# Shaping a minibinder against a Thiothrix DUF3293 protein

The target was a DUF3293 domain-containing protein from Thiothrix, and the sequence used may represent a single domain of it.

Target sequence: MMTSELLAAYHAAHYQVQDPQGAFTLRTDSPSPELAALLRTRGHNCAAFITACNPHSWPLSEAENASAQQQLAAELAQYGYTTIPAIGLDPAGEWQGEASFLVPGLDLENAKSLGEQYAQNAILWADAETAVPQLVVLAG

Starting minibinder, 74 residues long: MFEILMRLANFVIRLMGKSEEVAEGIRARIEAHRDDPAFVEDYMRALQRFKRLLRRFRKKPPSEEERFFDLFDD

The two are predicted to dock like this:
């Protein structure tokens, strides 16, 4: 179950996509022209912003999070997805940041499934038509 | 320092309202590193950062218990 404090933290976060052709930042409920352009150029109709770090929103060590991220990346590659390195950031600097991936082409149902598999409380998802990232709260 | 880490973890578990199943997993993981000072130090810092994050979005001042843990926050 997600507390109101944690939910507020997710909405306040900056979701930085570290694309080699140009980094950009996503915010919940704000259209992203950069995301729209990326999805149009690569021929995808959606994207997910997901992580395997900090299951249950409970902080793990850097080594544990790195291992979890490697597992997620390998699984996504096995399914044929390209991943773009990303990071969820605390704009106030209190939190070091959470390594993540932007995954073009990952539909909402599969994104929710993967988020649940890695015990995440939420993911971000956007369709290419609006390019508005939405915070998707998972069953937990 | 391990004892303070475990107490802080239990405090944060309560703040987050974690189920007992999740809470036991967290405690077991921490217990497994009882004799690893580097883990204990790093994890203490991680939990303190998380506590501060949650406090930023809470409208109430920190409790006496939370202020106790602040004494161990770098």
């Amino acid at each position: 179950m997600m507390t109101s404090e944690l939910l507020a933290a997710y909405h306040a976060a900056h979701y930085q996509v570290q694309d080699p052709q140009g980094a950009f930042t996503l915010r919940t409920d704000s259209p992203s022209p950069e995301l729209a352009a990326l999805l149009r150029t690569r021929g995808h109709n959606c994207a997910a912003f997901i992580t395997a770090c900090n299951p249950h929103s409970w902080p793990l060590s850097e080594a544990e999070n790195a291992s979890a991220q490697q597992q997620l990346a390998a699984e996504l590659a096995q399914y044929g997805y390209t991943t773009i390195p990303a990071i969820g950031l605390d704009p106030a600097g209190e939190w070091q940041g959470e390594a993540s991936f932007l995954v073009p082409g990952l539909d909402l149902e599969n994104a929710k499934s993967l988020g649940e598999q890695y015990a995440q409380n939420a993911i971000l998802w956007a369709d290419a038509e609006t390019a508005v990232p939405q915070l998707v709260v998972l069953a937990g | 320092m391990f004892e303070i880490l475990m107490r802080l973890a239990n405090f944060v578990i309560r703040l987050m309202g974690k189920s007992e199943e999740v809470a036991e997993g967290i405690r077991a993981r921490i217990e497994a590193h009882r004799d690893d000072p580097a883990f204990v130090e790093d994890y203490m810092r991680a939990l303190q950062r998380f506590k501060r994050l949650l406090r930023r979005f809470r409208k109430k001042p920190p409790s006496e218990e939370e202020r106790f843990f602040d004494l161990f926050d770098d």

The site on the target took in a helix near the N terminus (E5 to A12), a loop from H56 to S61 followed by the helical residue E64, and a second loop from D90 to Q96. All structures and effects on binding were computed from predictions of the interface, and none was measured. Each variant was compared with the parent sequence, meaning the best design up to that point.

## 1. R29E/R56V

The first variant replaced binder R29 in helix 2 with glutamate and R56 in helix 3 with valine. The starting design could not be placed reliably on the target, so neither arginine had known partners. Computed binding went down, and the pair was dropped. The variant could not be placed either, leaving no contacts to explain the loss.

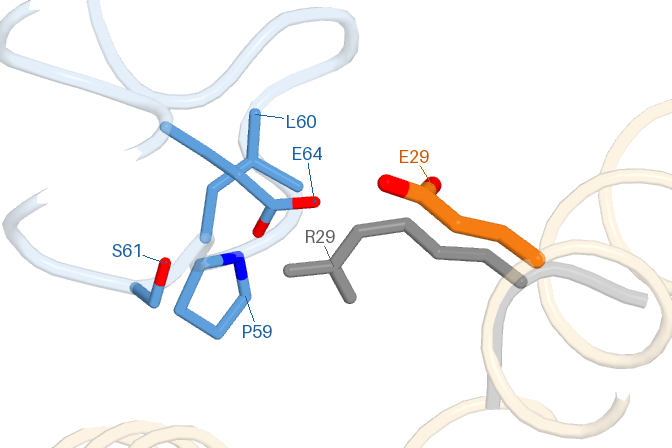
R29E is shown near target P59, L60, S61 and E64, with the old side chain in gray, the new one in orange and target residues in blue. Each close-up shows one of several predicted models, with close polar atoms joined by dashes; only those that persist from model to model count as bonds in the text.

## 2. F57Y

Binder F57, a helix 3 residue with undefined contacts, gained a hydroxyl group by becoming tyrosine. Computed binding held level, and the parent sequence was retained. The complex remained too uncertain to show where the ring lay.

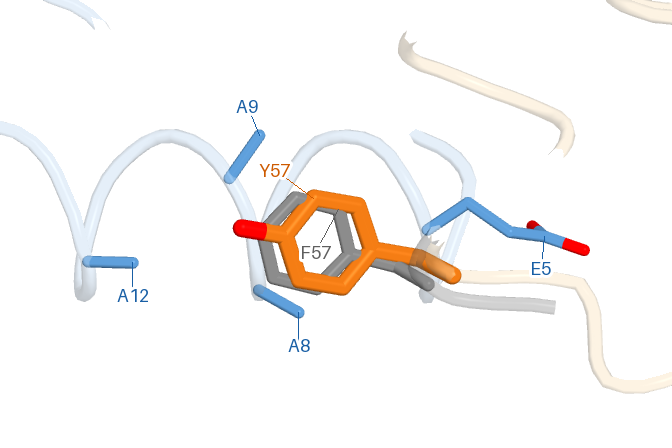
F57Y is shown with target E5, A8, A9 and A12.

## 3. F39N

A small, polar asparagine replaced binder F39 in helix 3, whose ring had no assigned partner. This made little difference to computed binding and was not kept. N39 formed no consistent contact with the target, suggesting that the position contributed little to the interface.

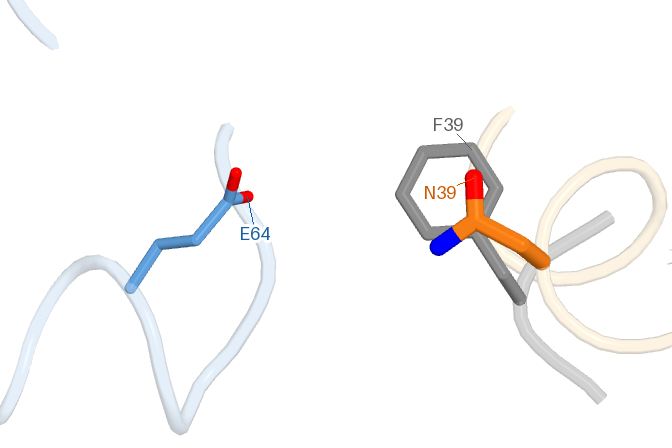
F39N is shown with target E64.

## 4. L47M/R56D

In binder helix 3, L47 became the more flexible methionine and R56 became the oppositely charged aspartate. What the original residues touched was unknown. Computed binding fell, so the parent sequence stood. No dependable arrangement emerged, and this variant alone could not show which change was responsible.

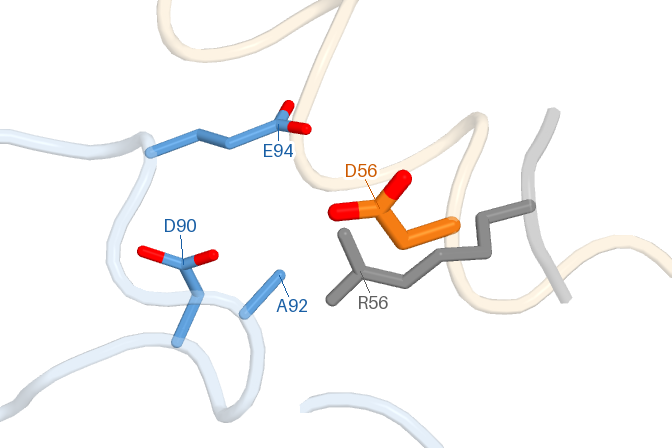
R56D is shown with target D90, A92 and E94.

## 5. R49V

Binder R49, another helix 3 residue without established contacts, was shortened to valine. Computed binding stayed about the same, and the change was set aside. V49 rested against target W95, a reasonable pairing of nonpolar surfaces that brought no evident advantage.

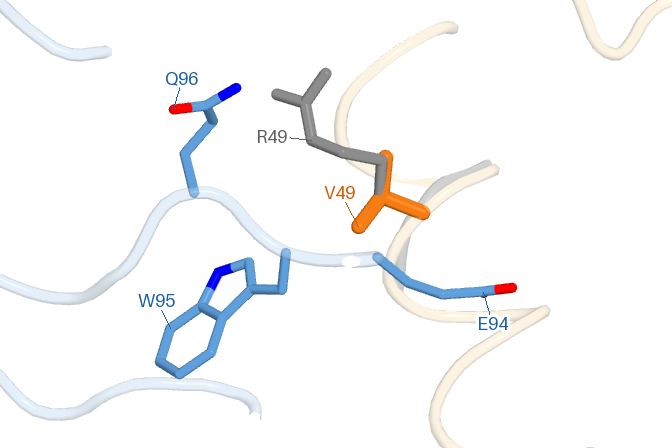
R49V is shown with target E94, W95 and Q96.

## 6. R56H

Histidine took the place of binder R56 in helix 3, whose partners in the parent sequence were unresolved. There was no appreciable shift in computed binding, and arginine stayed. H56 lay against target A92. Because histidine is mostly uncharged at neutral pH, a full positive charge was probably not essential here in this background.

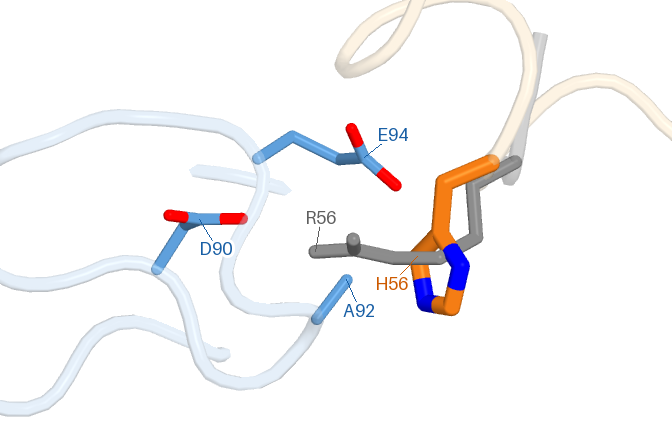
R56H is shown with target D90, A92 and E94.

## 7. L47M

This variant changed only binder L47 in helix 3, again with no known contacts to compare. Computed binding was essentially unchanged, the placement stayed uncertain, and methionine was not adopted. Its neutrality pointed to R56D as the likelier cause of the loss in variant 4, although the two changes could have interacted.

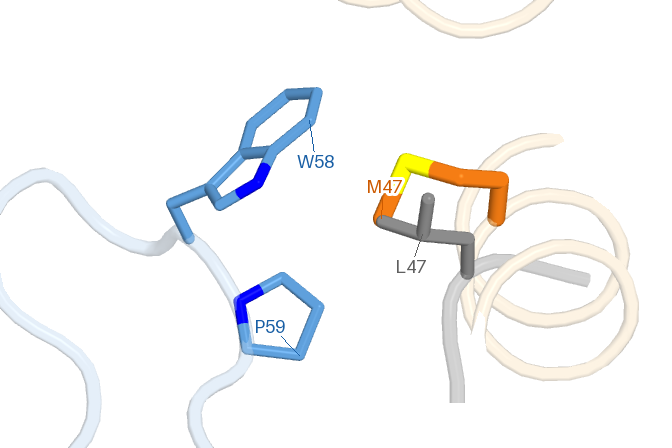
L47M is shown with target W58 and P59.

## 8. L53V

Binder L53 in helix 3, with no defined target neighbors, became valine, which is shorter and branches closer to the backbone. Computed binding neither rose nor fell appreciably, and leucine was retained. Without a trustworthy model of the complex, the tolerance could not be traced to contacts.

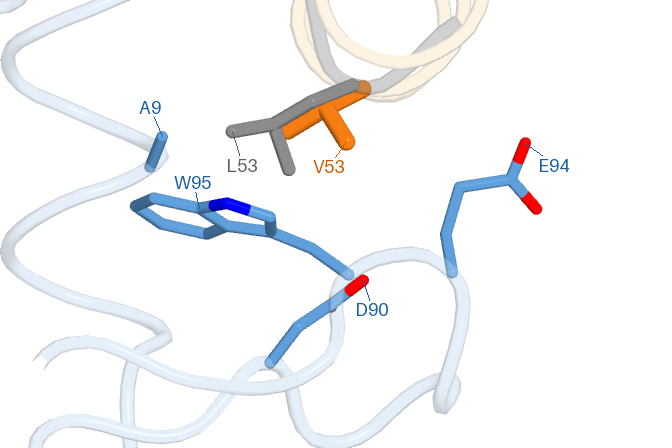
L53V is shown with target A9, D90, E94 and W95.

## 9. A9K/L53K

Lysines replaced binder A9 in helix 1 and L53 in helix 3, both nonpolar residues with undetermined contacts. The pair lowered computed binding and was discarded. A long, charged side chain may have been unsuitable at either position, but the variant found no reliable orientation that could support this inference.

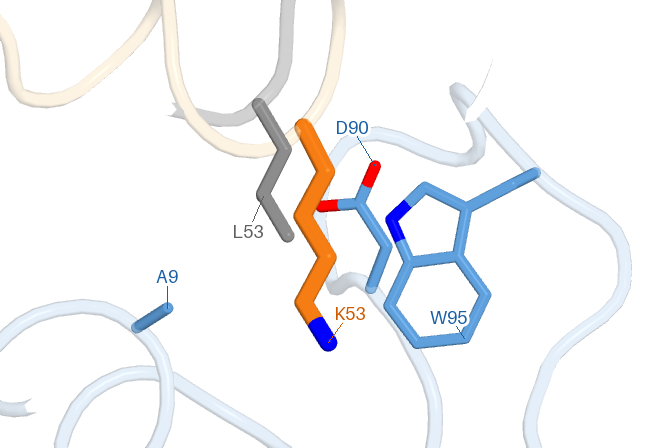
L53K is shown with target A9, D90 and W95.

## 10. R49E/F57R

Within binder helix 3, the charge of R49 was reversed and the aromatic F57 became arginine. Neither had identifiable partners in the parent sequence. Computed binding declined, and neither change was carried forward. The geometry was still unresolved, so the effects of the new charges and the missing ring could not be separated.

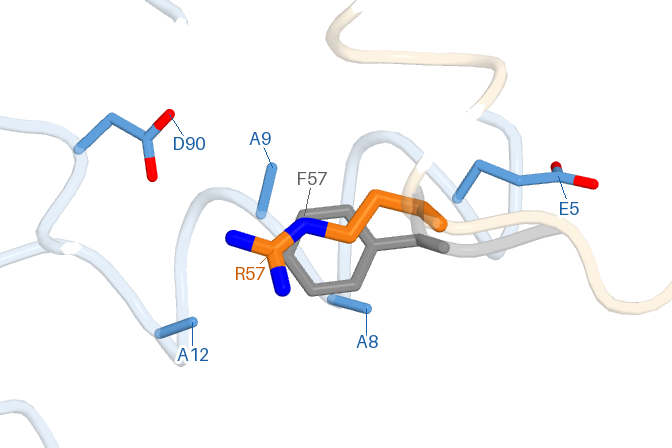
F57R is shown with target E5, A8, A9, A12 and D90.

## 11. M16H

Binder M16, at the end of helix 1 and without assigned contacts, was exchanged for the more polar histidine. Computed binding remained about where it had been, and methionine stayed. The prediction gave no firm view of what the histidine touched.

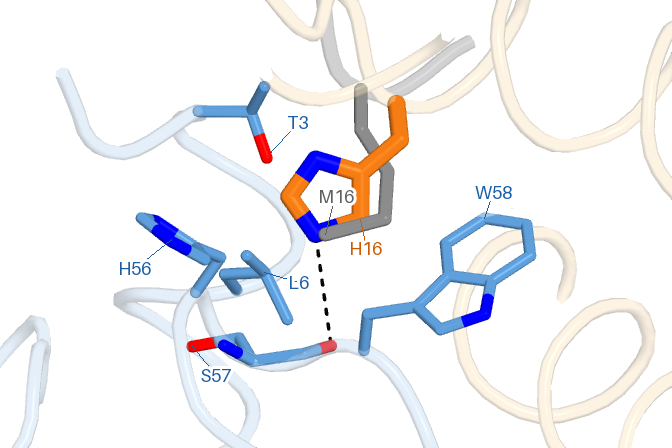
M16H is shown with target T3, L6, H56, S57 and W58.

## 12. R56N/R58K

Binder R56 in helix 3 became asparagine, while R58 in the following loop became lysine. The contacts of both were unknown. Computed binding went down, and the variant, which also lacked a settled placement, was rejected. Every paired variant that removed R56 had lost ground, but the tolerance of histidine argued against blaming the loss of its charge alone.

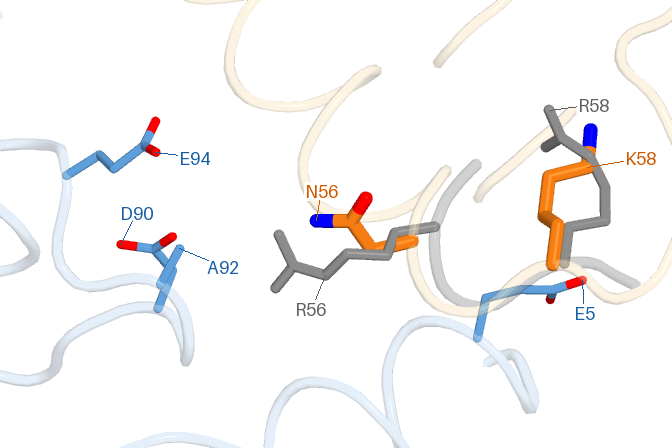
R56N/R58K is shown with target E5, D90, A92 and E94.

## 13. A9S

Serine added a hydroxyl to binder A9 in helix 1, whose position relative to the target was undefined. The change left computed binding about level and was not retained. S9 sat against target W58, where a side chain only a little larger than alanine apparently had room.

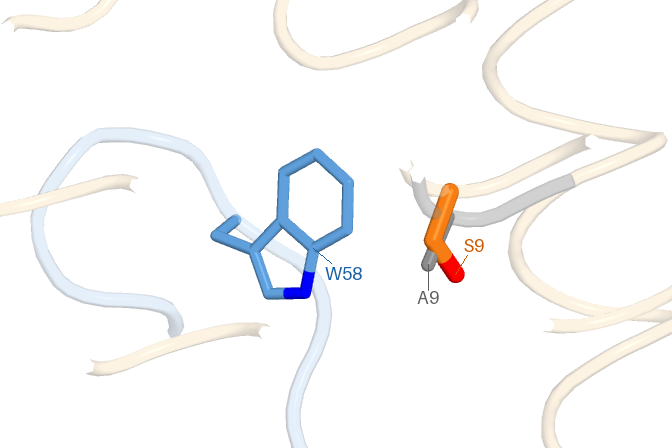
A9S is shown with target W58.

## 14. Y43Q

Binder Y43 in helix 3, which had no established partners, was replaced by glutamine. Computed binding went up sharply, and this variant became the parent sequence.

The binder now had a well-defined placement, with Q43 hydrogen bonding to target W58 and to the backbone of target P59. Loops often expose backbone groups that a flexible amide can reach. Glutamine probably fitted this loop better than the bulky, rigid tyrosine, although the benefit of removing the ring could not be separated from that of adding the amide.

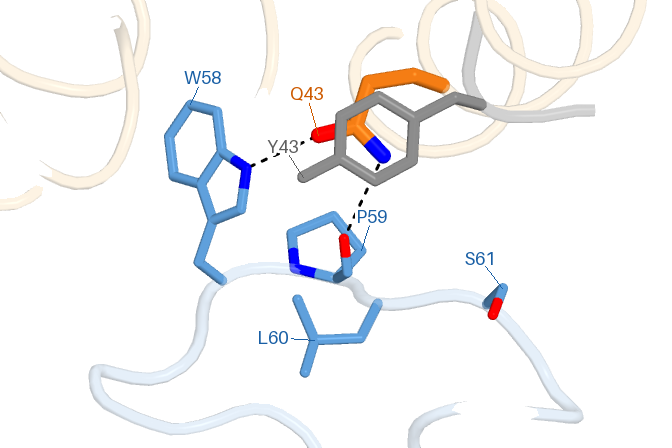
Y43Q is shown with target W58, P59, L60 and S61.

## 15. L54P

Binder L54 in helix 3, which lay against target E5 and L6, was changed to proline. Computed binding dropped steeply, and leucine was kept. The variant could no longer be positioned with confidence. Proline lacks the backbone NH used in helical hydrogen bonding, so it probably distorted the end of helix 3 while also removing leucine's contact with the target helix.

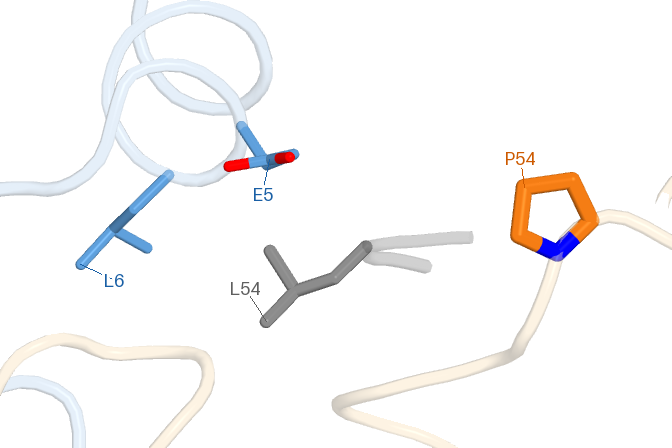
L54P is shown with target E5 and L6, with the variant laid onto the pose of the parent sequence.

## 16. G17E

Binder G17, in the loop after helix 1, only grazed target M1 and T3 and was changed to glutamate. Computed binding rose, and G17E joined Y43Q in the parent sequence.

E17 settled against target T3, and nearby contacts shifted. Binder K18 exchanged a hydrogen bond to target N121 for one to the backbone of target H56, while the backbone of binder L15 lost its hydrogen bond to T3. No salt bridge to E17 appeared, so the gain more likely came from added surface or a reshaped loop than from charge pairing.

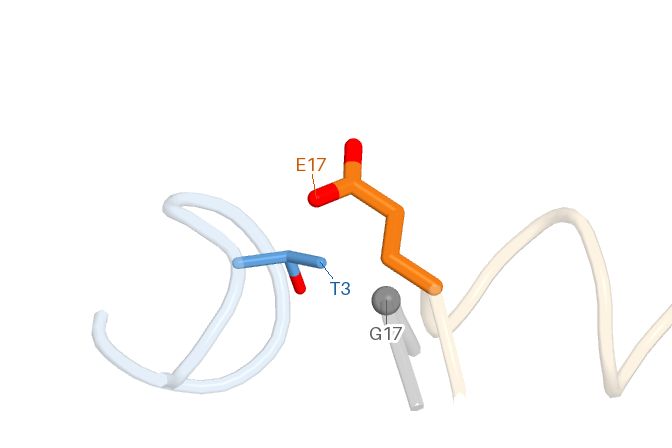
G17E is shown with target T3.

## 17. A9T

Binder A9 in helix 1, now in contact with target W58, became threonine. Computed binding showed no real movement, so alanine remained. T9 still touched W58, but binder Q43 lost its hydrogen bond to that tryptophan. This suggested that the benefit of Y43Q did not depend on that particular bond.

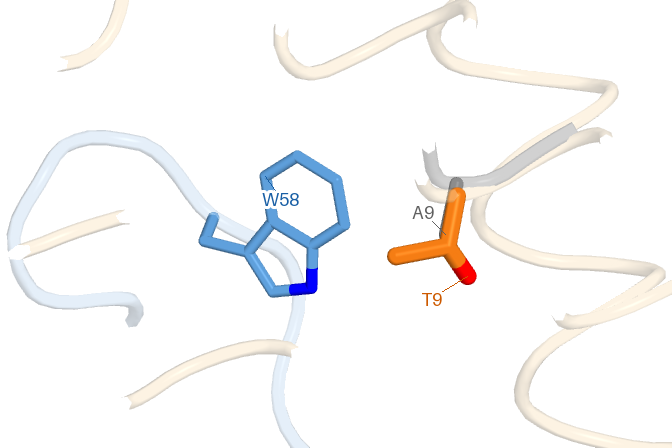
A9T is shown with target W58.

## 18. V12L/K18L

Leucine replaced both binder V12 in helix 1, which touched target W58, and binder K18 in the adjoining loop, which lay against target H56 and hydrogen bonded to its backbone. Together the changes raised computed binding, and both entered the parent sequence.

L12 kept the contact with W58, and L18 now met the same tryptophan in place of H56. Helix 3 also adjusted: binder F50 gained contact with target P59 as binder A46 lost it, and binder L53 left target A9. At target E5, binder R58 took over from L54. Fuller nonpolar enclosure of W58 was a plausible reason for the gain, but neither leucine was tested alone.

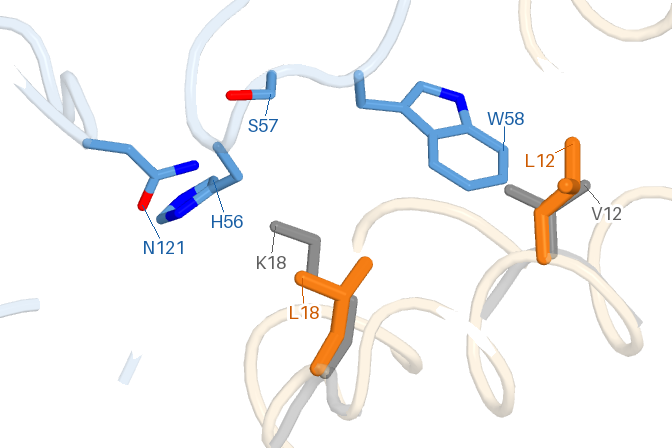
V12L/K18L is shown with target H56, S57, W58 and N121.

## 19. M16L

Binder M16 in helix 1, which contacted target S57 and W58, was changed to leucine. Computed binding was much the same, and the parent sequence stood. L16 retained W58 but not S57, while binder F50 reached target S57 and binder L53 regained target A9. These shifts may have balanced one another.

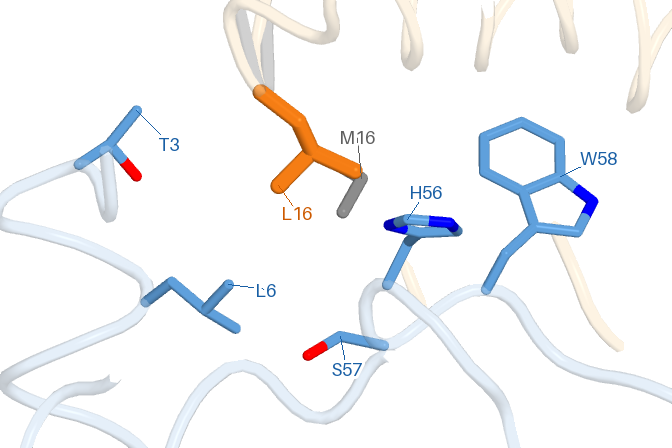
M16L is shown with target T3, L6, H56, S57 and W58.

## The final design and what the target favored

The best design was variant 18, which carried V12L/G17E/K18L/Y43Q. Its computed binding was far above that of the start, and its interface was predicted with confidence.

Final sequence: MFEILMRLANFLIRLMELSEEVAEGIRARIEAHRDDPAFVEDQMRALQRFKRLLRRFRKKPPSEEERFFDLFDD

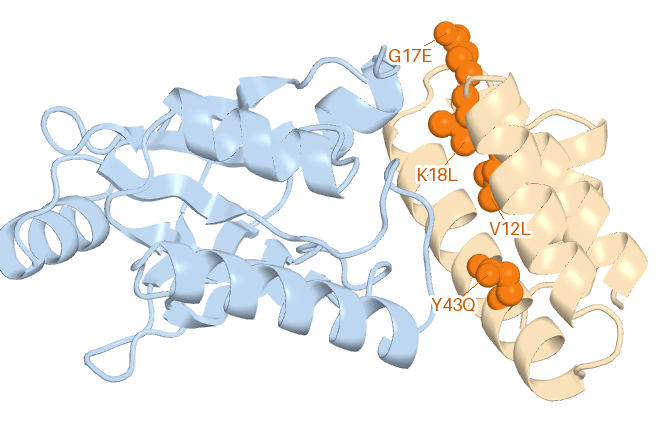
The whole final complex is shown with the target in pale blue, the binder in pale orange and the side chains that differ from the start as orange spheres.

The predictions favored a nonpolar pocket around target W58, formed by binder A9, L12, I13, M16, L18, I26 and L47. Leucines at 12 and 18 were preferred as a pair, while position 9 tolerated serine or threonine and position 16 tolerated leucine. Beside this pocket, glutamine at binder position 43 reached the backbone of target P59 and gave the largest predicted gain. Glutamate at binder position 17, against target T3, was preferred to glycine.

Binder helix 3 supplied further hydrophobic surface, with F50 and L54 against target L6, L53 against target W95, and F57 along the target's N-terminal helix. Binder R29, R52 and R56 formed modelled salt bridges with target E64, E94 and D90, respectively, although no single change established their individual worth.

The predictions argued most strongly against proline at binder position 54 and tyrosine at 43. Less certainly, because the evidence came from paired changes, they disfavored acidic residues at 29, 49 and especially 56, and positive charges at 9, 53 and 57. Overall, they favored a binder that enclosed W58 in nonpolar side chains, offered an amide to the neighboring backbone, and kept helix 3 intact with arginines facing the target's acidic residues.